The target was a PTS sugar transporter from Enterococcus.

Target sequence: MCSILLVCAGGFSTSMLLQKMQKAADEQGVRVQIEACGTGDVSYFKHYNILLLAPQTAHLEEALKEQYHMPILLIDGLDYGSLAGAAVLKKALEKYSE

Starting nanobody, numbered sequentially along its chain: QVQLQESGGGLVQAGDSLRLSCTTSGSTFSTLEMGWFRQAPGEEREFGASIDRFGGTNYADSVKGRFTISRDNAKNTVYLQMNSLKAEDTAVYYCAALSIRRGRAIELTTYWGQGTQVTVSS

Backbone model:
């Protein structure tokens, strides 16, 4: 099982993306746990396997790498804007496997 | 729980305008992000427009400049003003409300209306 944390502000785009990622995982038979949090709450999830940054939180990448030493994926703006949940999930799982 | 009721759909001609309304109940409207989605026959439901609790708006490229979302917190109502309608705008239009709860994790709950048909004939 892969635990995935999205650092974001929330919103319809985030809600839809998370739902589509979970749907893709279910269809592939892959067990995932996907949660979202605000930038100030990452410390509660430092045991998670991978951290995703939405385009709106992309500027935090270096600070979060230094602080938590988690694998981090910056979500492509095209994937985020098109709500490409399967693509984001695939890239997250590939990043975790590195 | 959030209950949503759309109104204002109907049959119009290309180039016409139409205003959709969506009234909420069951939660504090002023804290919700509100949106309009649409679904044409045989298509997936697609994002149209949203308005956050602070009045910030977002639009799909296909409707930008023609559609305007607005909210009236005193009436617990969100509106979609649709101008310069095209045949490709034909769809069932769904009101959506997004509840965001902030604890350690952000909990995102989406509520959907029943939908209202908009048909644009050429």
């Amino acid at each position: 099982m892969c635990s995935i944390l999205l650092v974001c502000a929330g919103g319809f785009s985030t809600s839809m993306l998370l739902q589509k990622m979970q749907k893709a995982a279910d269809e592939q038979g892959v067990r995932v746990q996907i949660e979202a949090c605000g930038t100030g709450d990452v410390s509660y999830f430092k045991h998670y396997n991978i951290l995703l940054l939405a385009p709106q939180t992309a500027h935090l990448e270096e600070a979060l790498k230094e602080q938590y030493h988690m694998p981090i994926l910056l979500i492509d703006g095209l994937d985020y804007g098109s709500l490409a949940g399967a693509a984001v999930l695939k890239k997250a799982l590939e990043k975790y496997s590195e | 729980q959030v209950q949503l009721q759309e109104s204002g759909g109907g049959l119009v001609q290309a180039g016409d305008s139409l205003r959709l309304s969506c009234t909420t109940s069951g939660s504090t409207f002023s804290t919700l992000e509100m949106g309009w989605f649409r679904q044409a026959p045989g298509e997936e439901r697609e994002f149209g427009a949203s308005i956050d609790r602070f009045g910030g708006t977002n639009y799909a490229d296909s409707v930008k400049g023609r559609f305007t979302i607005s909210r009236d917190n005193a009436k617990n109502t969100v509106y979609l003003q649709m101008n310069s309608l095209k045949a490709e705008d034909t769809a069932v239009y769904y009101c959506a409300a997004l509840s965001i709860r902030r604890g350690r994790a952000i909990e995102l709950t989406t509520y959907w209306g029943q939908g209202t048909q908009v048909t644009v004939s050429s």

The structures and binding outcomes described here were predictions, with no experimental measurements behind them.

For the nanobody mutant E33D+L98W+R102S+L108V, predicted affinity declined steeply. Originally, binder E33 and L98 lay against target F12, binder R102 hydrogen-bonded to the backbone of target A9, and binder L108 covered target T14 and S15. Tryptophan may have crowded the interface, but the mutant could not be placed reliably, and the starting design was kept.

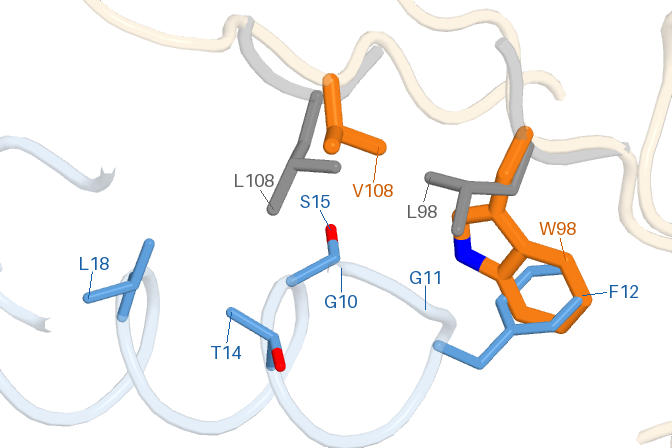
L108V and L98W overlaid on the earlier pose, with old side chains gray, new ones orange and target residues, including F12, T14 and S15, blue. In every panel, a dashed line is a polar contact in that particular model; the description keeps to bonds found in a majority of the models.

With S50M+A97S+L98V+A105P, modelled binding moved sharply downward. Binder S50, L98 and, marginally, A97 had touched target F12, while binder A105 had met target F45. No dependable pose emerged; reshaped packing around F12 or a loop stiffened by proline could have been responsible.

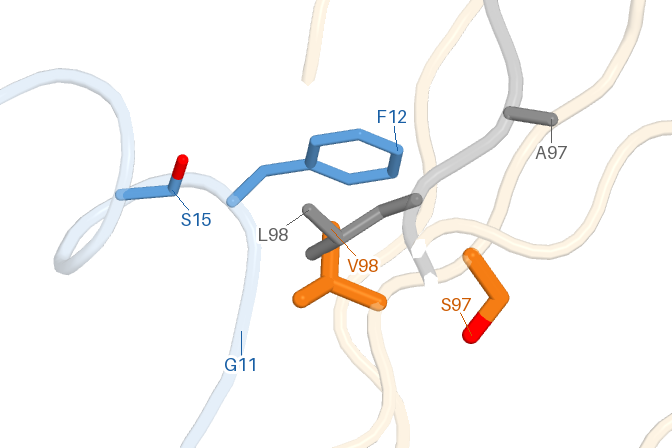
L98V and A97S beside target G11, F12 and S15.

The expected affinity of G35M+A96S+L98M+R104K was far lower than that of the starting design. Binder G35, A96 and L98 had all bordered target F12, and binder R104 had rested on target Y44. The new geometry was uncertain, but methionine in place of glycine might have taken space needed by the F12 ring.

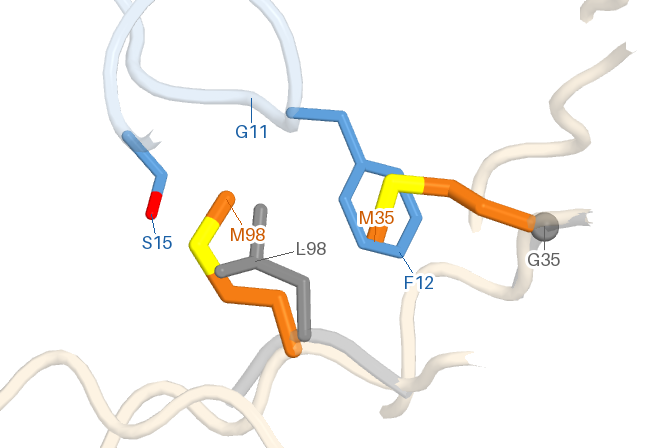
L98M and G35M on the earlier pose, near target G11, F12 and S15.

For E33I+S50T+A105S+I106T, computed affinity fell heavily. Binder I106 had packed against target C8, A36 and C37 and shared a backbone hydrogen bond with A36. Threonine offered less nonpolar surface for that patch, although the other mutations, beside target F12 and F45, could equally explain why no clear pose formed.

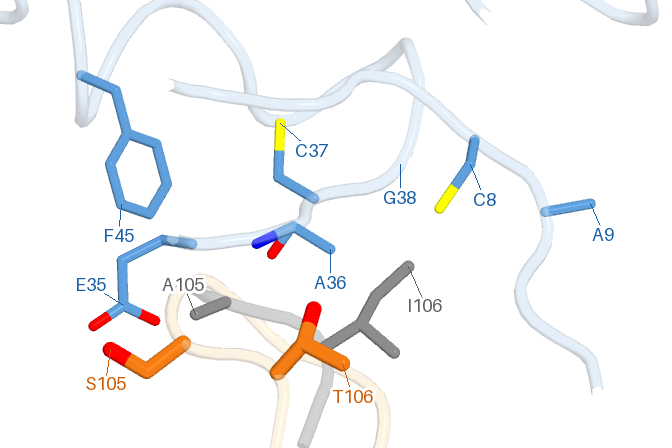
I106T and A105S on the earlier pose, with target C8, A36, C37 and F45.

E33Y+S50F+L98T+I106K sent predicted binding far downward. It introduced aromatic bulk where binder E33 and S50 already touched target F12, and a charge where binder I106 lay along the target's strand. Crowding and the cost of burying lysine were plausible causes, but no trustworthy structure confirmed either.

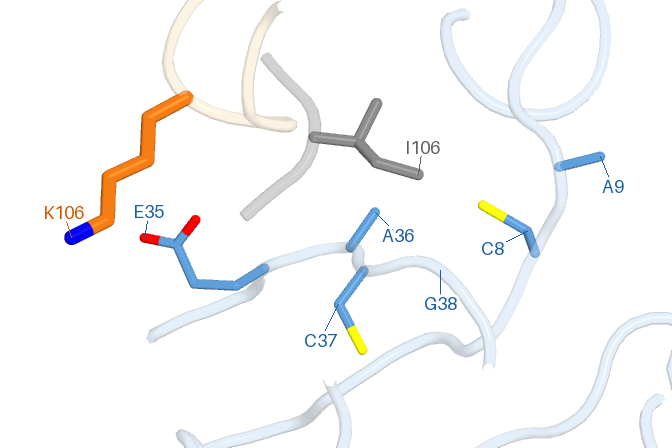
I106K on the earlier pose, alongside target C8, A36 and C37.

Compared with the starting design, I100M+R104L had lower modelled affinity. Binder I100 had grazed target G11, whereas methionine made no stable contact. Leucine at binder position 104 kept the packing on target Y44 and reached F45. Elsewhere, binder R102 exchanged its hydrogen bond to target A9 for a salt bridge with target D41, and binder I106 lost target C8. The new contacts apparently did not repay these losses.

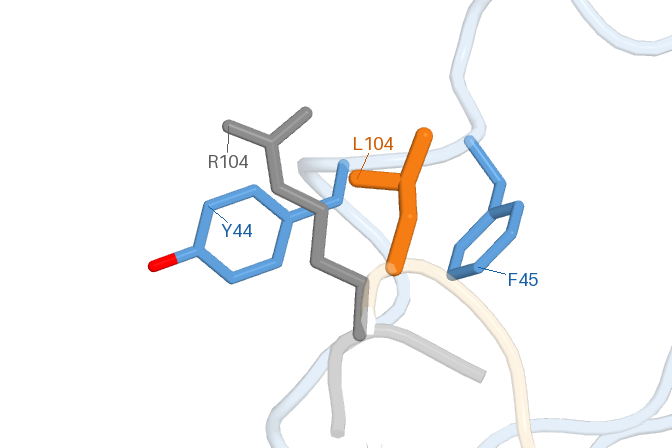
R104L against target Y44 and F45.

For A97S+I100L, expected affinity dropped sharply. Binder A97 and I100 had only brushed target F12 and G11, respectively, yet these mild substitutions left no reliable pose. The contacts did not explain so large an effect.

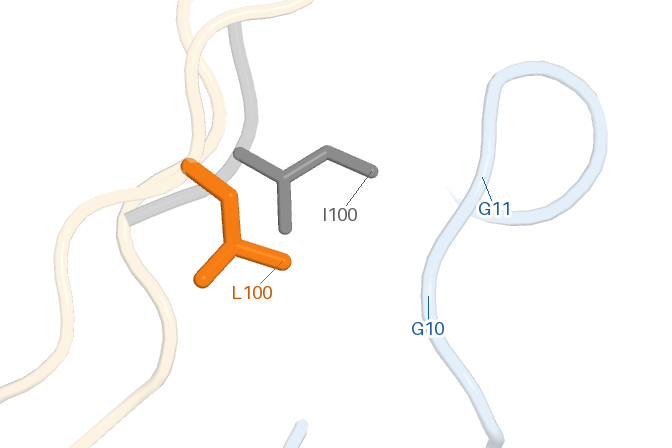
I100L near target G10 and G11.

The predicted direction of binding for G35N+G103D was steeply downward. Binder G35 had lightly touched target F12, as binder G103 had target D41. The mutant's placement was unresolved. Glycine tolerates tight spaces and unusual backbone angles, which may have mattered here, and the new aspartate may also have repelled target D41.

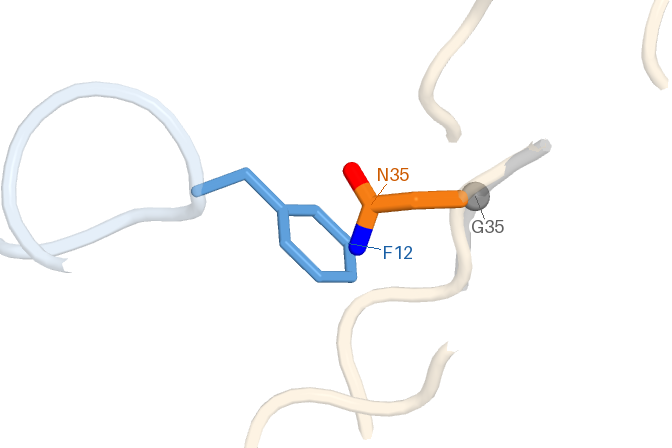
G35N on the earlier pose, beside target F12.

A96M+R102N+L108Q+T110D was computed to bind far more weakly than the starting design. It replaced the binder side chains that hydrogen-bonded to target A9 and S15, added bulk beside target F12, and made the residue covering target T14 and S15 polar. Any of these could have contributed, and no convincing complex emerged.

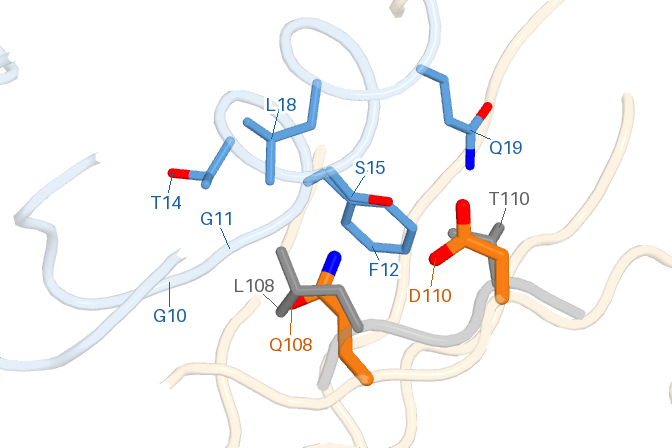
L108Q and T110D on the earlier pose, near target T14, S15, L18 and Q19.

For M34L+R104T+A105G+I106R, modelled affinity declined greatly. Binder residues 104 to 106, in CDR3, had lain across target Y44, F45 and the strand carrying A36, while binder M34 scarcely reached target F12. The pose became uncertain, perhaps because packing on the aromatic pair shrank while arginine brought charge to a nonpolar patch.

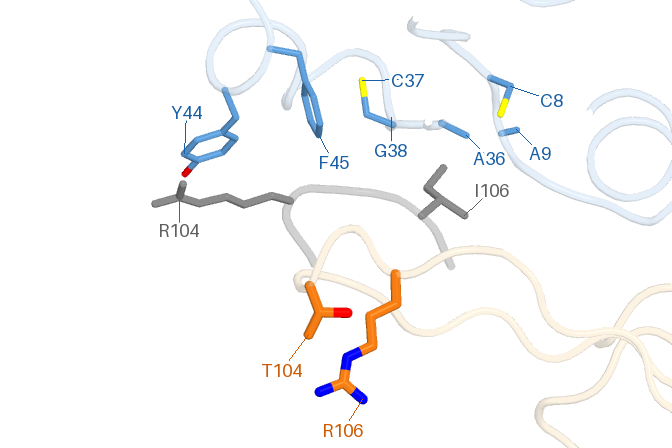
I106R and R104T on the earlier pose, with target A36, C37, Y44 and F45.

With G103P+L108A, expected binding turned sharply downward. The mutant had no well-defined pose. Alanine was probably too short to cover target T14 and S15 as binder L108 had, and proline may have distorted the binder loop near target D41. The starting sequence remained the best design so far.

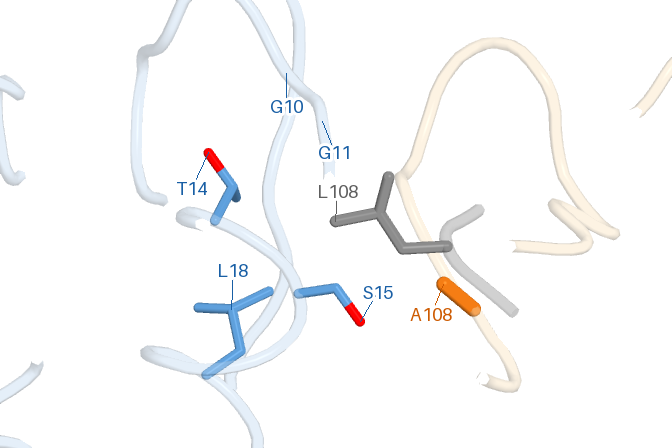
L108A facing target T14, S15 and L18.

The predicted affinity of N58A+L108F was higher than that of the starting design. Binder position 58 made no stable target contact before or after. Phenylalanine at 108 retained leucine's packing on target T14 and S15 and extended it to G10 and L18, suggesting that the broad ring better filled the space between the target's loop and helix. Binder E33 gained packing on target G11, and binder L98 on target S15. In exchange, binder I106 lost target C8, and binder T110 lost its hydrogen bond to target S15. Neither mutation was tested alone, and both were carried forward.

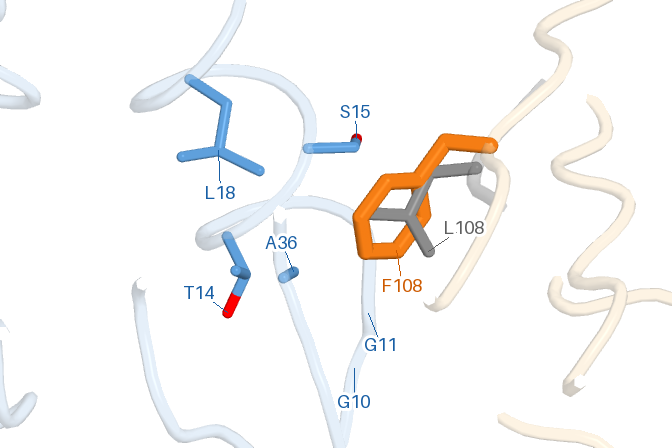
L108F among target G10, T14, S15 and L18.

For L98F+G103R, built on this new design, computed affinity fell steeply. Binder L98 had fitted against target G11, F12 and S15, and binder G103 had skimmed target D41. With no secure pose, an oversized ring and a loss of loop flexibility both remained possible explanations.

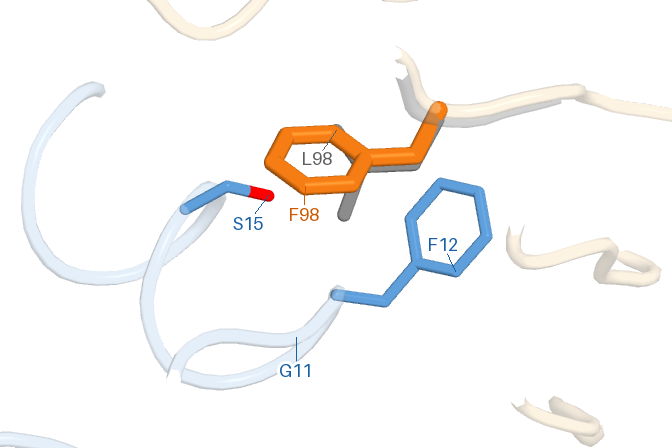
L98F on the earlier pose, next to target G11, F12 and S15.

T31S+R104G+A105G+I106Y shifted modelled binding downward. Tyrosine at binder position 106 kept isoleucine's contacts, spread onto target C8, A9, G10 and G38, and hydrogen-bonded to the backbones of C8, A9 and G38. However, the new glycines hardly reached target Y44 and F45, and binder F108 lost target G10. Binder R102 again traded target A9 for a salt bridge with D41, while binder position 31 still had no stable contact. Lost packing and a floppier loop may have outweighed whatever tyrosine added.

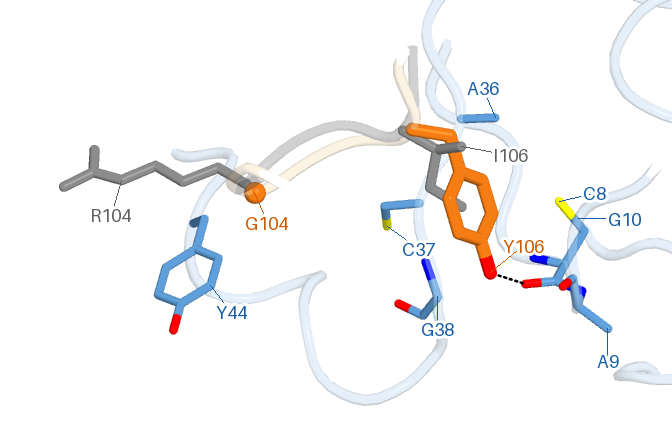
I106Y and R104G with target C8, A9, A36, G38 and Y44.

Relative to the best design so far, E33M+L98I+R104L+A105I had far lower expected affinity. Binder E33 had hydrogen-bonded to the backbone of target F12, a role for which methionine is poorly suited. The other mutations altered side chains resting on target F12, Y44 and F45, and the doubtful pose left the cause open.

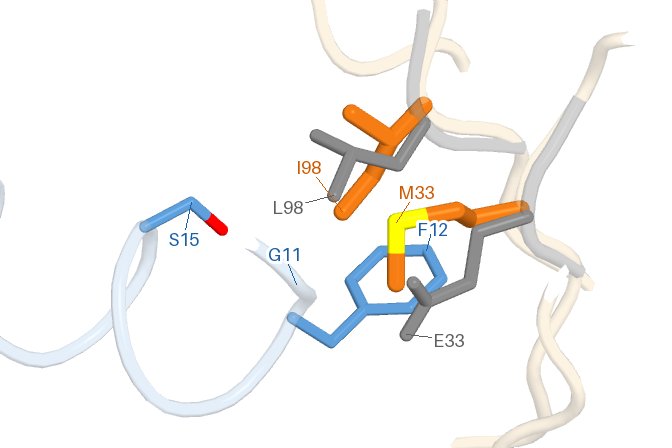
E33M and L98I on the earlier pose, by target G11, F12 and S15.

For G35I+R104V, predicted affinity declined sharply. No reliable arrangement was found. Isoleucine may have intruded on target F12 where glycine had left room, while valine may have been too short to follow arginine along target Y44.

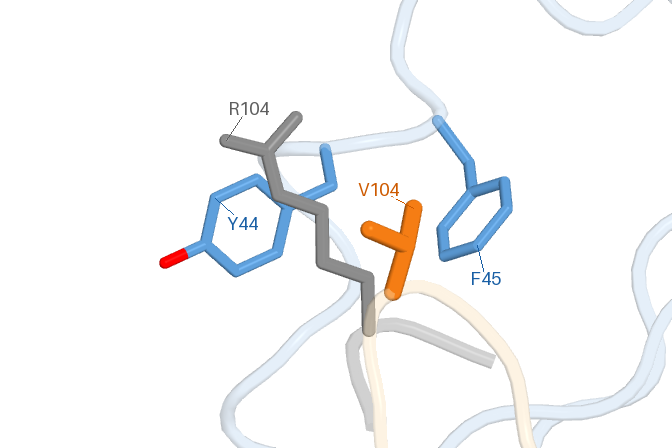
R104V on the earlier pose, near target Y44 and F45.

With G56D+S99E+E107K+T109K, computed binding moved upward. None of the replaced residues had made a stable target contact, and afterwards only binder K107 did, forming a salt bridge with target E35. Reversing a negative charge near that carboxylate was a plausible source of the gain, although indirect effects of the other mutations could not be excluded. All four were kept.

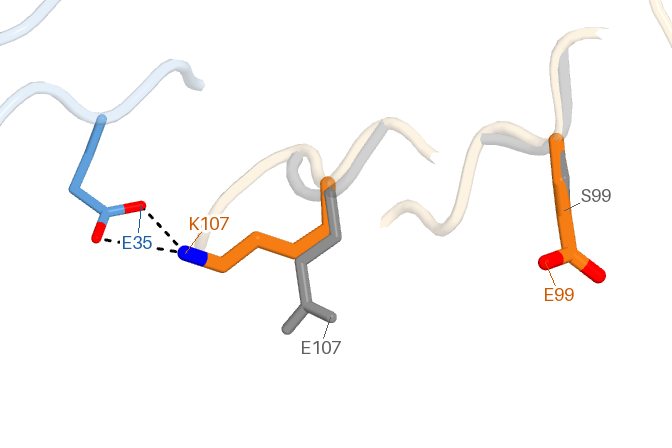
E107K and S99E shown with target E35.

The modelled affinity of E33Y+R104A was far lower than that of this updated design. Alanine at binder position 104 still met target Y44 and also touched F45. Tyrosine at 33 preserved packing on target G11 and F12 but lost the hydrogen bond to the F12 backbone. That loss may have been costly, though the removal of arginine could also have contributed.

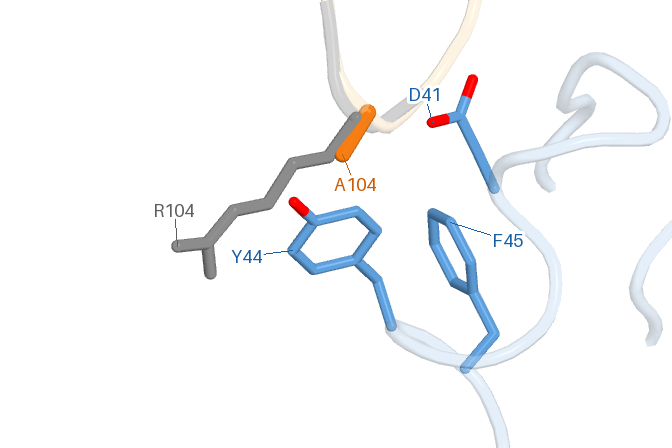
R104A near target D41, Y44 and F45.

The best design overall was G56D+N58A+S99E+E107K+L108F+T109K, predicted to bind far better than the starting nanobody through a confidently modelled interface.

Final sequence: QVQLQESGGGLVQAGDSLRLSCTTSGSTFSTLEMGWFRQAPGEEREFGASIDRFGDTAYADSVKGRFTISRDNAKNTVYLQMNSLKAEDTAVYYCAALEIRRGRAIKFKTYWGQGTQVTVSS

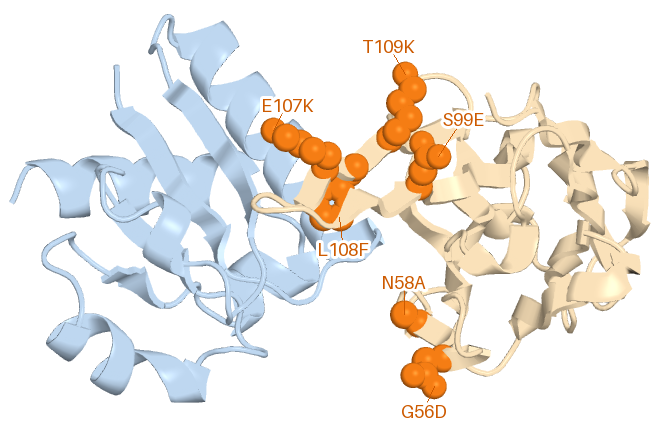
The final complex, with the target pale blue, the binder pale orange and side chains that differ from the start as orange spheres.

The predictions favored a binder that surrounded target F12 with nonpolar side chains, namely framework F37 and CDR3 A96 and L98, while E33 in CDR1 hydrogen-bonded to the F12 backbone. Further along CDR3, they favored arginine at 102 bonded to the backbone of target A9, arginine at 104 lying on target Y44, and isoleucine at 106 paired with the target's strand at A36. The predicted gains came in mutants with an aromatic ring at binder position 108, spanning target G10, T14, S15 and L18, and a positive charge at 107, opposite target E35.

The predictions disfavored mutants that replaced binder E33, L98, R104 or I106, gave side chains to binder G35 or G103, or made position 108 smaller or polar. Because those mutations always came with others, each was only a suspect. Added contacts at binder position 104 or 106 did not improve predicted binding when neighboring interactions were lost in exchange.